# Design review: a minibinder against putative toxin MJ0142

The target was putative toxin MJ0142 from Methanocaldococcus jannaschii, and the starting design was a 63-residue minibinder that laid two helices across a mostly helical surface. All structures and binding outcomes here were computed rather than measured.

Target sequence: MRLKIMELRYKRELEKLIEKAEKSLEASENLYNSEFYDFAVSRIYYSMFYCVKALLLTKEINPKKHSGVLKMFAKEFIKTNELDVELFEYINEAYNYRQTADYDATIEIKKEEAEYLLHKGHIFLNKTKKYLISKNILKGENDNTKS

Starting binder: NELNKKFYKRVKKMFDRQIKKVEKKLKKAEESGNSHKARALRARLRRLKRQKEEYLAIFLSDD

Backbone model:
């Protein structure tokens, strides 16, 4: 009984993180379409960041700093070959673009850069969900038990 | 060990590309006399080089 309650709590928190990732990516699409590329890039990064927090939660890891989150992602999922190194490249690129967008008003984010990251944000989210489904943490997309 | 070398090389190439892009922007800012932009880009370049060192050490670690 206690283990079931703890398992449901962790699954609920992980599901909320994935929901935040989905909402952040949707917001980034809207910002991109409105030509707010620096804002879009920030939301793309946070979509990936929430994905990584969800992945780390499956290993009971919760770093406090953004740089700690990315380092533990590299150590726990990339170095272990559980996920493709391309995902590390995507989130690291997004992290550095977010640094530019949030802290350096003299450097403009171009449409092509935001478009690239938006595409990679979709890949990142999809591969995160696929991984979590393969671990029986999330339900599959082809679950048609509604009938 | 072979996977660590593969990932090390890939991550190094990624950082080297990012560093080259920032170095190009820095040179342009210095040539145009934009001291505020040049100072910001120097700080960004130092951060990228530190990140490169830290992440490459992860892929060399035996733990």
């Amino acid at each position: 009984m206690r283990l079931k309650i703890m398992e449901l709590r962790y699954k609920r928190e992980l599901e909320k993180l994935i929901e935040k990732a989905e909402k952040s990516l949707e917001a980034s699409e809207n910002l991109y379409n409105s030509e707010f590329y620096d804002f879009a890039v920030s939301r793309i990064y946070y979509s990936m960041f929430y994905c990584v927090k969800a992945l780390l939660l499956t290993k009971e890891i919760n770093p406090k700093k953004h740089s700690g989150v990315l380092k533990m992602f590299a150590k726990e999922f990339i170095k272990t070959n559980e996920l493709d190194v391309e995902l590390f490249e995507y989130i690291n690129e997004a992290y550095n673009y977010r640094q530019t967008a949030d802290y350096d008003a003299t450097i403009e984010i171009k449409k092509e850069e935001a478009e690239y990251l938006l595409h990679k944000g979709h890949i990142f989210l999809n591969k995160t969900k696929k991984y979590l489904i393969s671990k029986n943490i999330l339900k599959g997309e082809n679950d048609n038990t509604k009938s | 060990n072979e996977l660590n070398k593969k990932f090390y090389k890939r991550v190094k190439k990624m950082f080297d590309r990012q560093i080259k892009k920032v170095e190009k922007k820095l040179k342009k800012a210095e040539e145009s006399g934009n001291s505020h932009k040049a100072r910001a880009l120097r700080a960004r370049l130092r951060r990228l080089k530190r990140q490169k060192e830290e992440y490459l050490a992860i892929f060399l670690s035996d733990d």

On the binder's first helix, Phe7, Val11 and Met14 covered a patch around target Ile78, Val85 and Phe88, while Arg10 paired with target Glu86 and Glu89. On the second, Tyr55, Ile58 and Phe59 rested on the stretch from target Leu70 to Lys79, and Leu41 reached target Ile107 in a loop.

## The periphery and the Tyr95 surface

Against the starting design, Lys24Arg/Ser32Ala/Glu53Lys was predicted to tie on binding. None of these positions held a steady target contact before or after, which may explain why even a charge reversal was tolerated. The start remained the current lead.

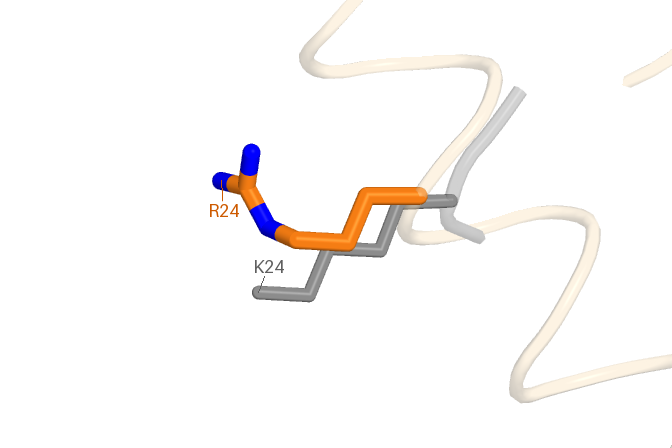
Lys24Arg, with no target residue near enough to draw; close-ups show old side chains in gray, new ones in orange and target residues in blue. Throughout, dashed lines are the polar contacts of just the one model drawn; only those that persist from model to model count as bonds in the text.

Given Gln51Met, binding was expected to be unaltered. Glutamine had only grazed target Asn92, Tyr95 and Asn96. Methionine settled against the Tyr95 ring, but binder Phe15 and Gln18 lost contacts with target Asn92, possibly offsetting that gain.

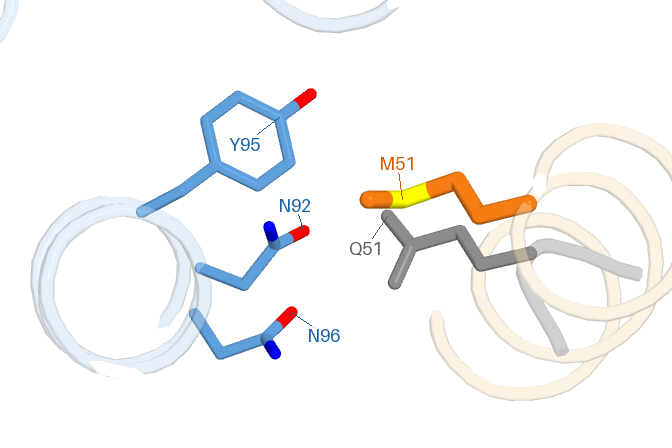
Gln51Met beside target Asn92, Tyr95 and Asn96.

Introducing Gln51Phe left predicted binding steady. The ring also met target Tyr95, while binder Arg44 lost its hydrogen bond to target Thr100. Extra hydrophobic contact here apparently bought little, and neither replacement was kept.

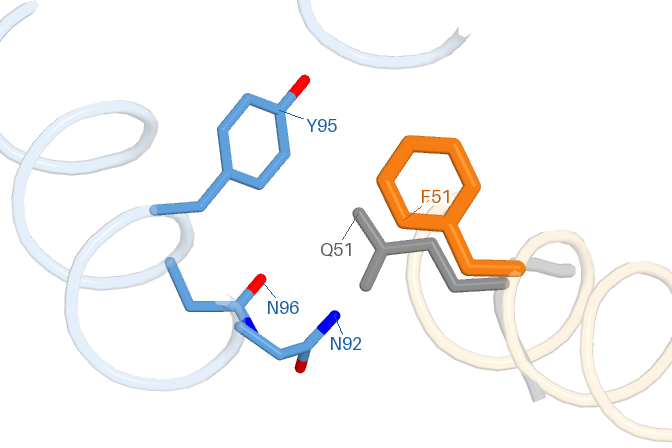
Gln51Phe beside target Asn92, Tyr95 and Asn96.

## The central helix and its flanks

The computed read on Met14Phe/Lys37Leu was a large gain in affinity, making this variant the current lead. Phe14 lay along target Glu89, Asn92 and Glu93, leaving methionine's former partner, target Phe88, to binder Phe15. Leu37 packed against target Ile107, which lysine had only brushed. A broad ring on the helix and a nonpolar partner for isoleucine could both have helped, but neither edit was tested alone.

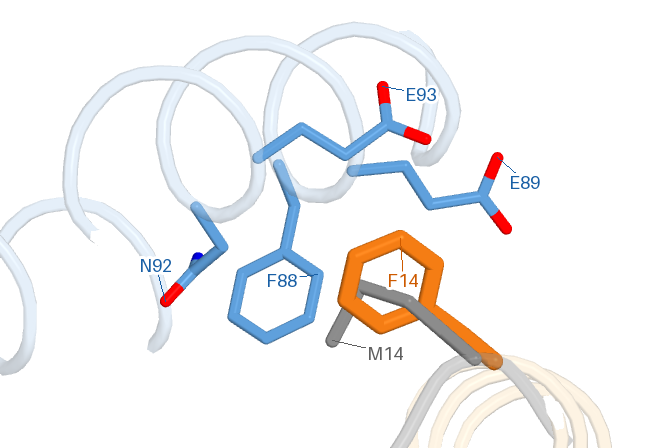
Met14Phe with target Phe88, Glu89, Asn92 and Glu93.

For Arg10Asn/Tyr55Leu, the predicted binding outlook was strongly negative. Arg10 had touched target Val85 and paired with Glu89. Tyr55 had spanned target Leu70, Lys71, Ala74 and Phe88 and hydrogen-bonded to Asn92. The shorter replacements plausibly lacked that reach, but the binder could not be placed reliably, so their contacts were unknown.

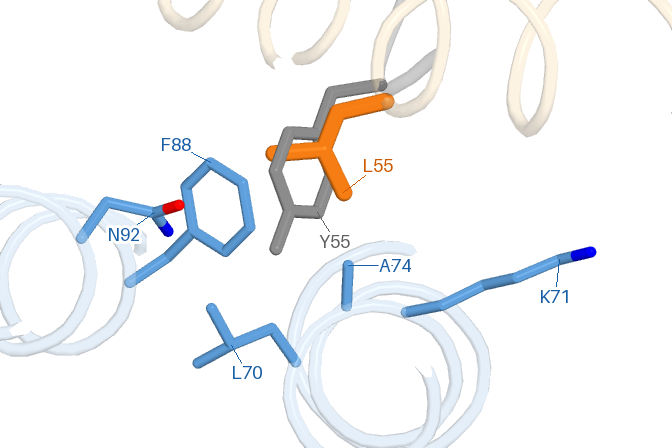
Tyr55Leu with target Leu70, Lys71, Ala74, Phe88 and Asn92.

Against the current lead, Gln51Arg/Glu54Trp was predicted to lose on binding. Arg51 kept glutamine's contacts with target Tyr95 and Asn96 and added a hydrogen bond to Asn92. Trp54 still leaned on target Lys71 but could not form glutamate's salt bridge. Making the binder more positive near that lysine may have hurt, though the edits were not separated.

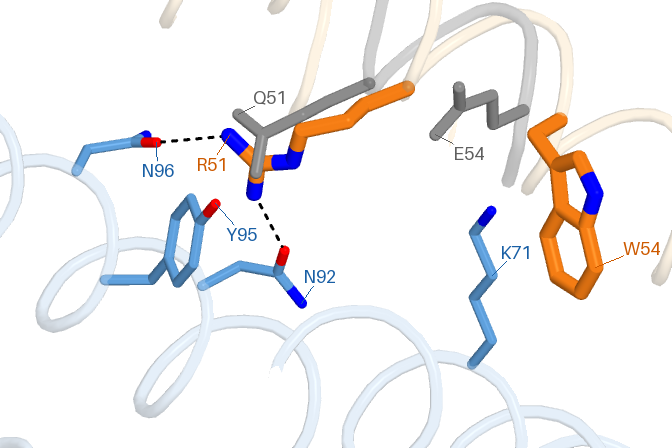
Gln51Arg/Glu54Trp with target Lys71, Asn92, Tyr95 and Asn96.

Given Phe15Thr/Gln18Lys/Leu37Thr, expected binding was greatly diminished, and no dependable placement emerged. Binder Phe15 and Leu37 had covered target Phe88 and Ile107, respectively, while Gln18 had scarcely reached target Glu93. Threonine offers less nonpolar surface and suits helices poorly, so either packing or folding could have suffered.

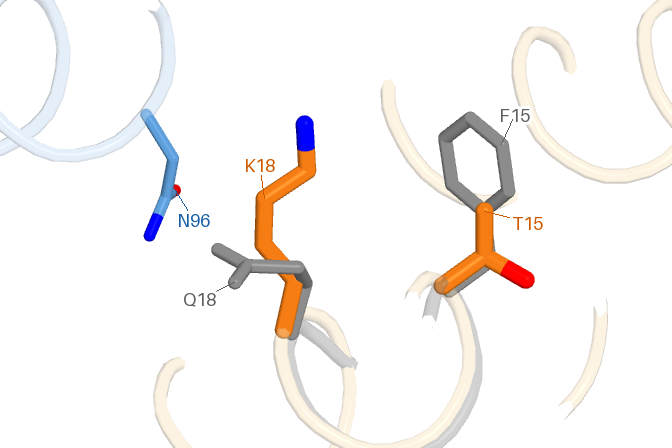
Gln18Lys and Phe15Thr near target Asn96, with the old binder laid onto the new pose.

## The Ile107 loop and its surroundings

Introducing Ala40Gly left modelled binding steady. Removing the methyl group ended this position's packing against target Ile107 and left only glancing contact with Asp104 and Thr106. The methyl therefore seemed dispensable, though the variant was not adopted.

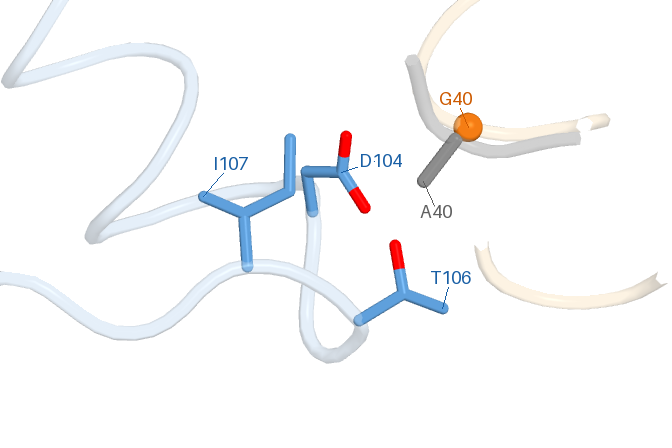
Ala40Gly with target Asp104, Thr106 and Ile107.

The read on Arg47Glu was probably no real difference in predicted affinity. The salt bridge to target Asp104 disappeared, and glutamate merely skimmed target Tyr95 and Tyr103. Binder His36 picked up a hydrogen bond to target Asp104, perhaps compensating.

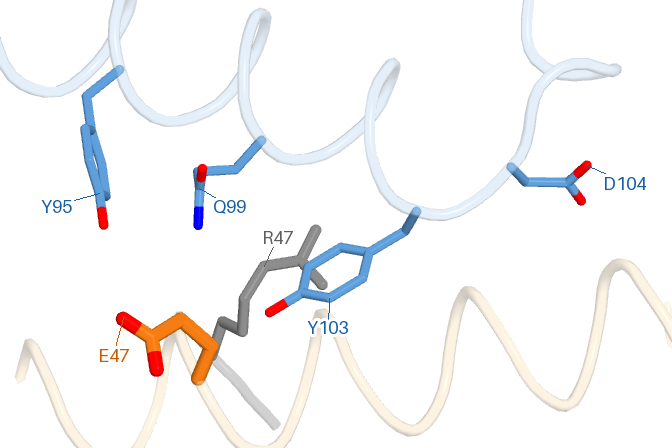
Arg47Glu with target Tyr95, Gln99, Tyr103 and Asp104.

For Leu37Tyr/Gln51Tyr, the computed binding outlook was negative. Tyr37 still met target Ile107, and Tyr51 stayed against target Tyr95, hydrogen-bonding to it instead of Asn96. Binder Lys25 and Arg47 lost their salt bridges, and Ala40 left target Ile107. Similar losses had been tolerated in other variants, so the contacts did not clearly explain the decline.

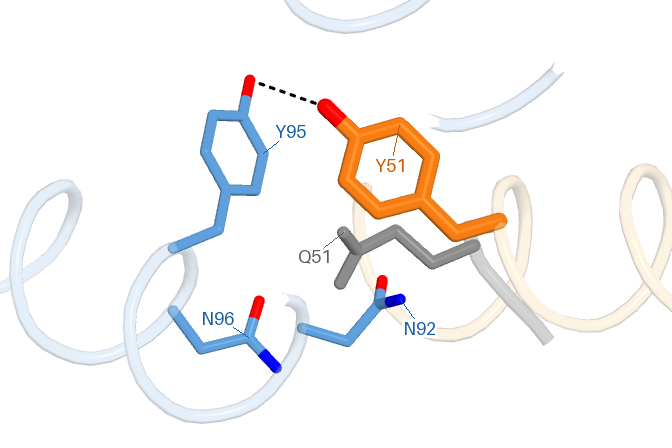
Gln51Tyr with target Asn92, Tyr95 and Asn96.

Against the current lead, Lys25His likely tied on predicted binding. The shorter, mostly neutral histidine gave up lysine's salt bridge to target Glu113 and found no stable partner, suggesting that this outlying charge pair contributed little.

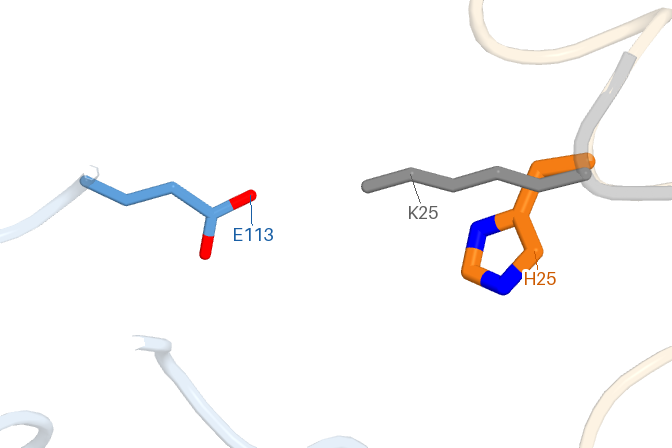
Lys25His with target Glu113.

Given His36Arg, binding was expected to be unchanged. The longer arginine rested on target Thr106, which histidine had hardly reached, but more contact at this edge brought no evident benefit. The current lead still carried only Met14Phe/Lys37Leu.

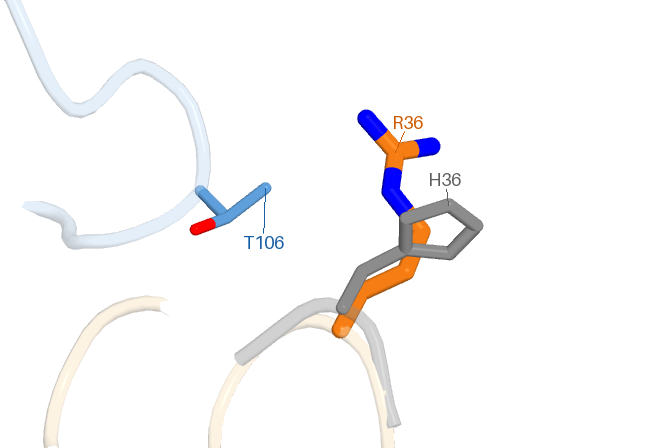
His36Arg with target Thr106.

## The Lys79 edge and the helix leading to Thr100

Introducing Phe7Leu/Ala40Gly/Arg44Gln gave tighter predicted binding, and all three edits entered the current lead. Leu7 retained target Lys79 and Val85 but released Asn81, and Gly40 again let go of target Ile107. Gln44 hydrogen-bonded to target Thr100, where arginine had by then made only light contact. Since Ala40Gly alone had been neutral, the gain more plausibly involved the smaller side chains at binder positions 7 and 44, singly or together.

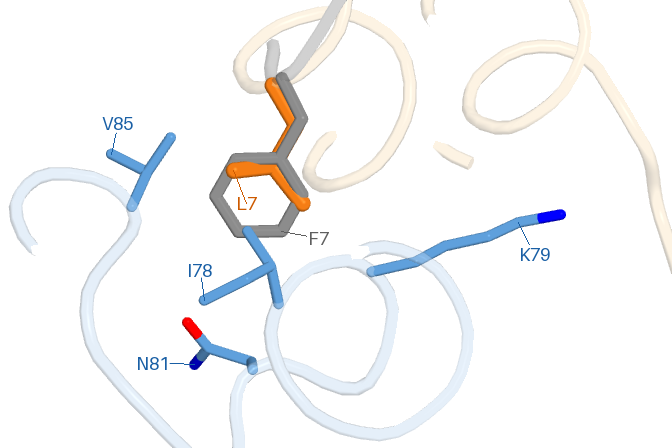
Phe7Leu with target Ile78, Lys79, Asn81 and Val85.

The computed read on Leu3His/Lys25Leu/Arg47Glu was probably a loss in affinity. His3 kept leucine's contact with target Asn81 and added a hydrogen bond to the Lys79 backbone. Leu25 could not pair with target Glu113, and Glu47 lost arginine's packing against target Gln99. Edits at binder positions 25 and 47 had been tolerated before, casting suspicion on His3 or the combination, but the contacts did not settle it.

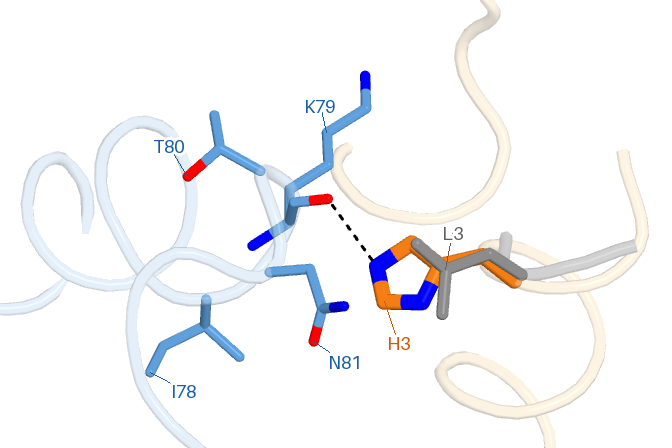
Leu3His with target Ile78, Lys79, Thr80 and Asn81.

For Gln18Leu/Gln51Met, the predicted binding outlook was neutral. Leu18, like glutamine, stayed at the fringe near target Glu93, and Met51 preserved the existing contact with target Tyr95. Neither appeared to bury much more surface, and the variant was set aside.

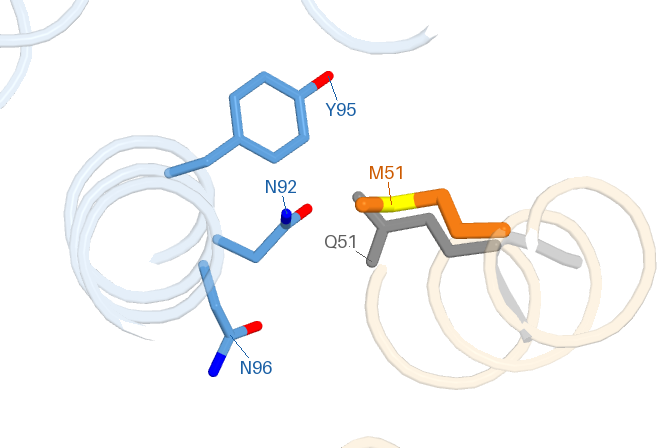
Gln51Met with target Asn92, Tyr95 and Asn96.

## The Val85 and Phe88 patch

Against the current lead, Arg10Lys was predicted to tie on binding. Lysine kept the charge but only grazed target Val85 and Glu89, losing arginine's packing and salt bridge. That bridge seemed inessential, although new hydrogen bonds from the binder's second helix to target Asn92 and Asn96 may have compensated. Arg10 stayed.

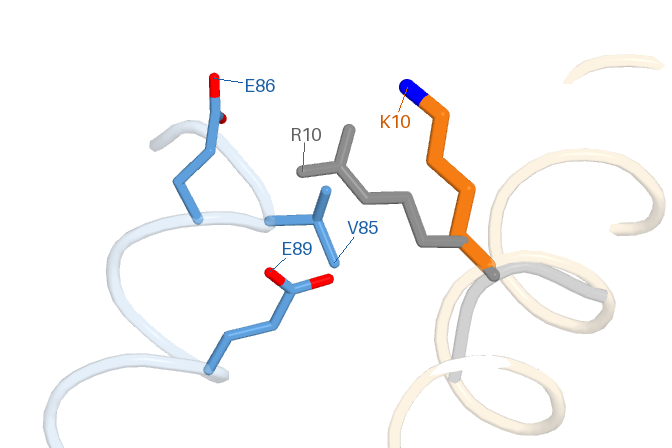
Arg10Lys with target Val85, Glu86 and Glu89.

Given Phe15Met, expected binding was slightly improved, and the edit joined the current lead. Phenylalanine had touched target Phe88, whereas methionine had no lasting target contact, and binder Phe14 now reached Phe88 instead. The benefit may have been indirect, with a flexible neighbor letting Phe14 seat better.

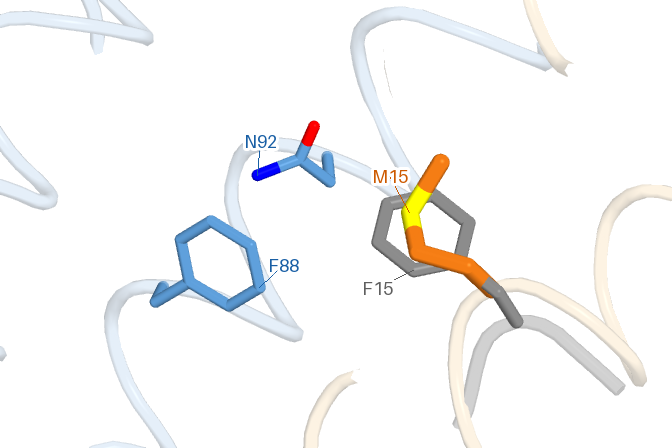
Phe15Met with target Phe88 and Asn92.

## Along the binder's second helix

Introducing Lys25Leu/Gly40Leu/Phe59Ile left computed binding steady. Leu25 and Leu40 turned faint contacts into packing against target Thr100 and Tyr103, respectively. Ile59 only brushed target Lys79, where phenylalanine had covered Ala74, Ile78 and Lys79. Gains at one end may have balanced losses at the other.

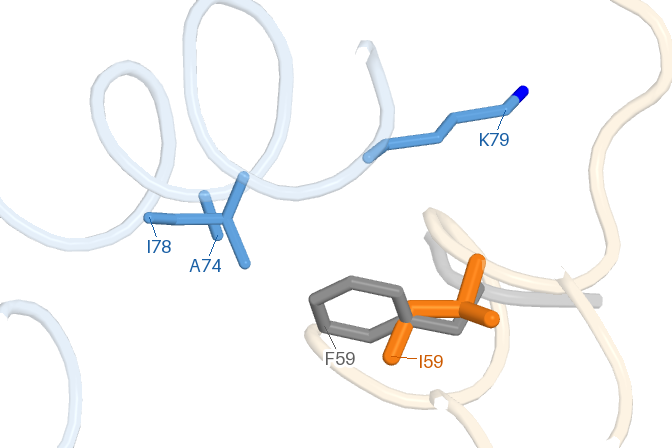
Phe59Ile with target Ala74, Ile78 and Lys79.

The read on Gln18Leu/Arg47Glu was probably no real change in modelled affinity. Leu18 packed against target Asn92, where glutamine had been marginal, while Glu47 lost arginine's hydrogen bond to target Tyr103. Both positions again appeared tolerant, and neither edit was carried forward.

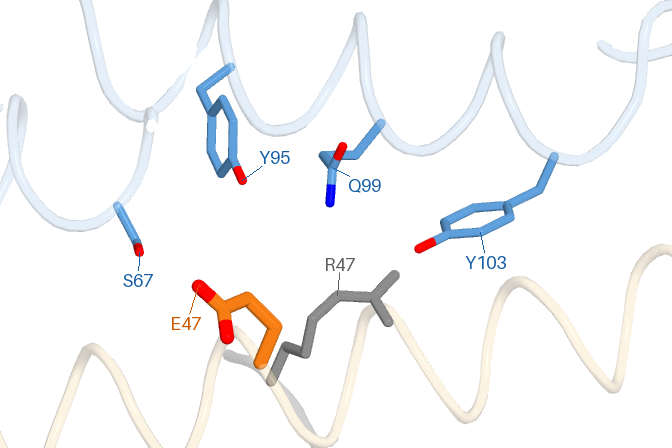
Arg47Glu with target Ser67, Tyr95, Gln99 and Tyr103.

## The whole interface

The best design carried Phe7Leu/Met14Phe/Phe15Met/Lys37Leu/Ala40Gly/Arg44Gln. It was predicted to bind far better than the start, with a confidently modelled interface.

Final binder: NELNKKLYKRVKKFMDRQIKKVEKKLKKAEESGNSHLARGLRAQLRRLKRQKEEYLAIFLSDD

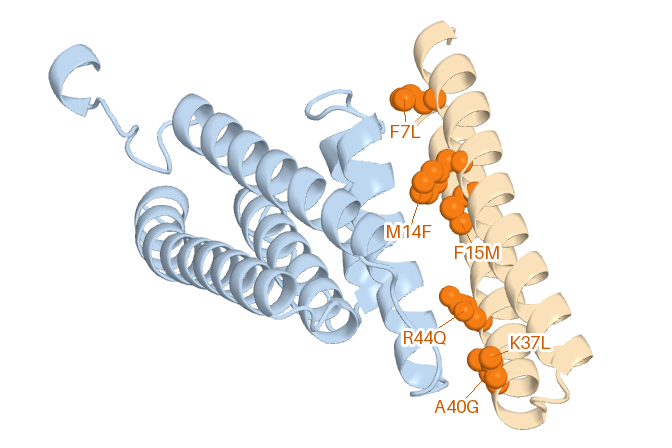
The final complex, with the target in pale blue, the binder in pale orange and side chains that differ from the start as orange spheres.

The predictions favored nonpolar coverage around target Phe88, supplied by binder Val11 and the aromatic Phe14 and Tyr55, together with an aliphatic Leu37 against target Ile107. Binder Leu7 covered target Val85, Ile58 and Phe59 held the Lys79 edge, and a neutral, polar Gln44 hydrogen-bonded to target Thr100. Among the retained edits, only the flexible methionine at binder position 15 showed a benefit on its own, and that was slight.

Extra packing against target Tyr95 and the salt bridges from binder positions 25 and 47 earned little. The predictions most disfavored shortening binder Arg10 and Tyr55 together, or placing threonines at positions 15 and 37 alongside Lys18. They also disfavored the bulky pairs Arg51 with Trp54 and Tyr37 with Tyr51, as well as His3 combined with Leu25 and Glu47.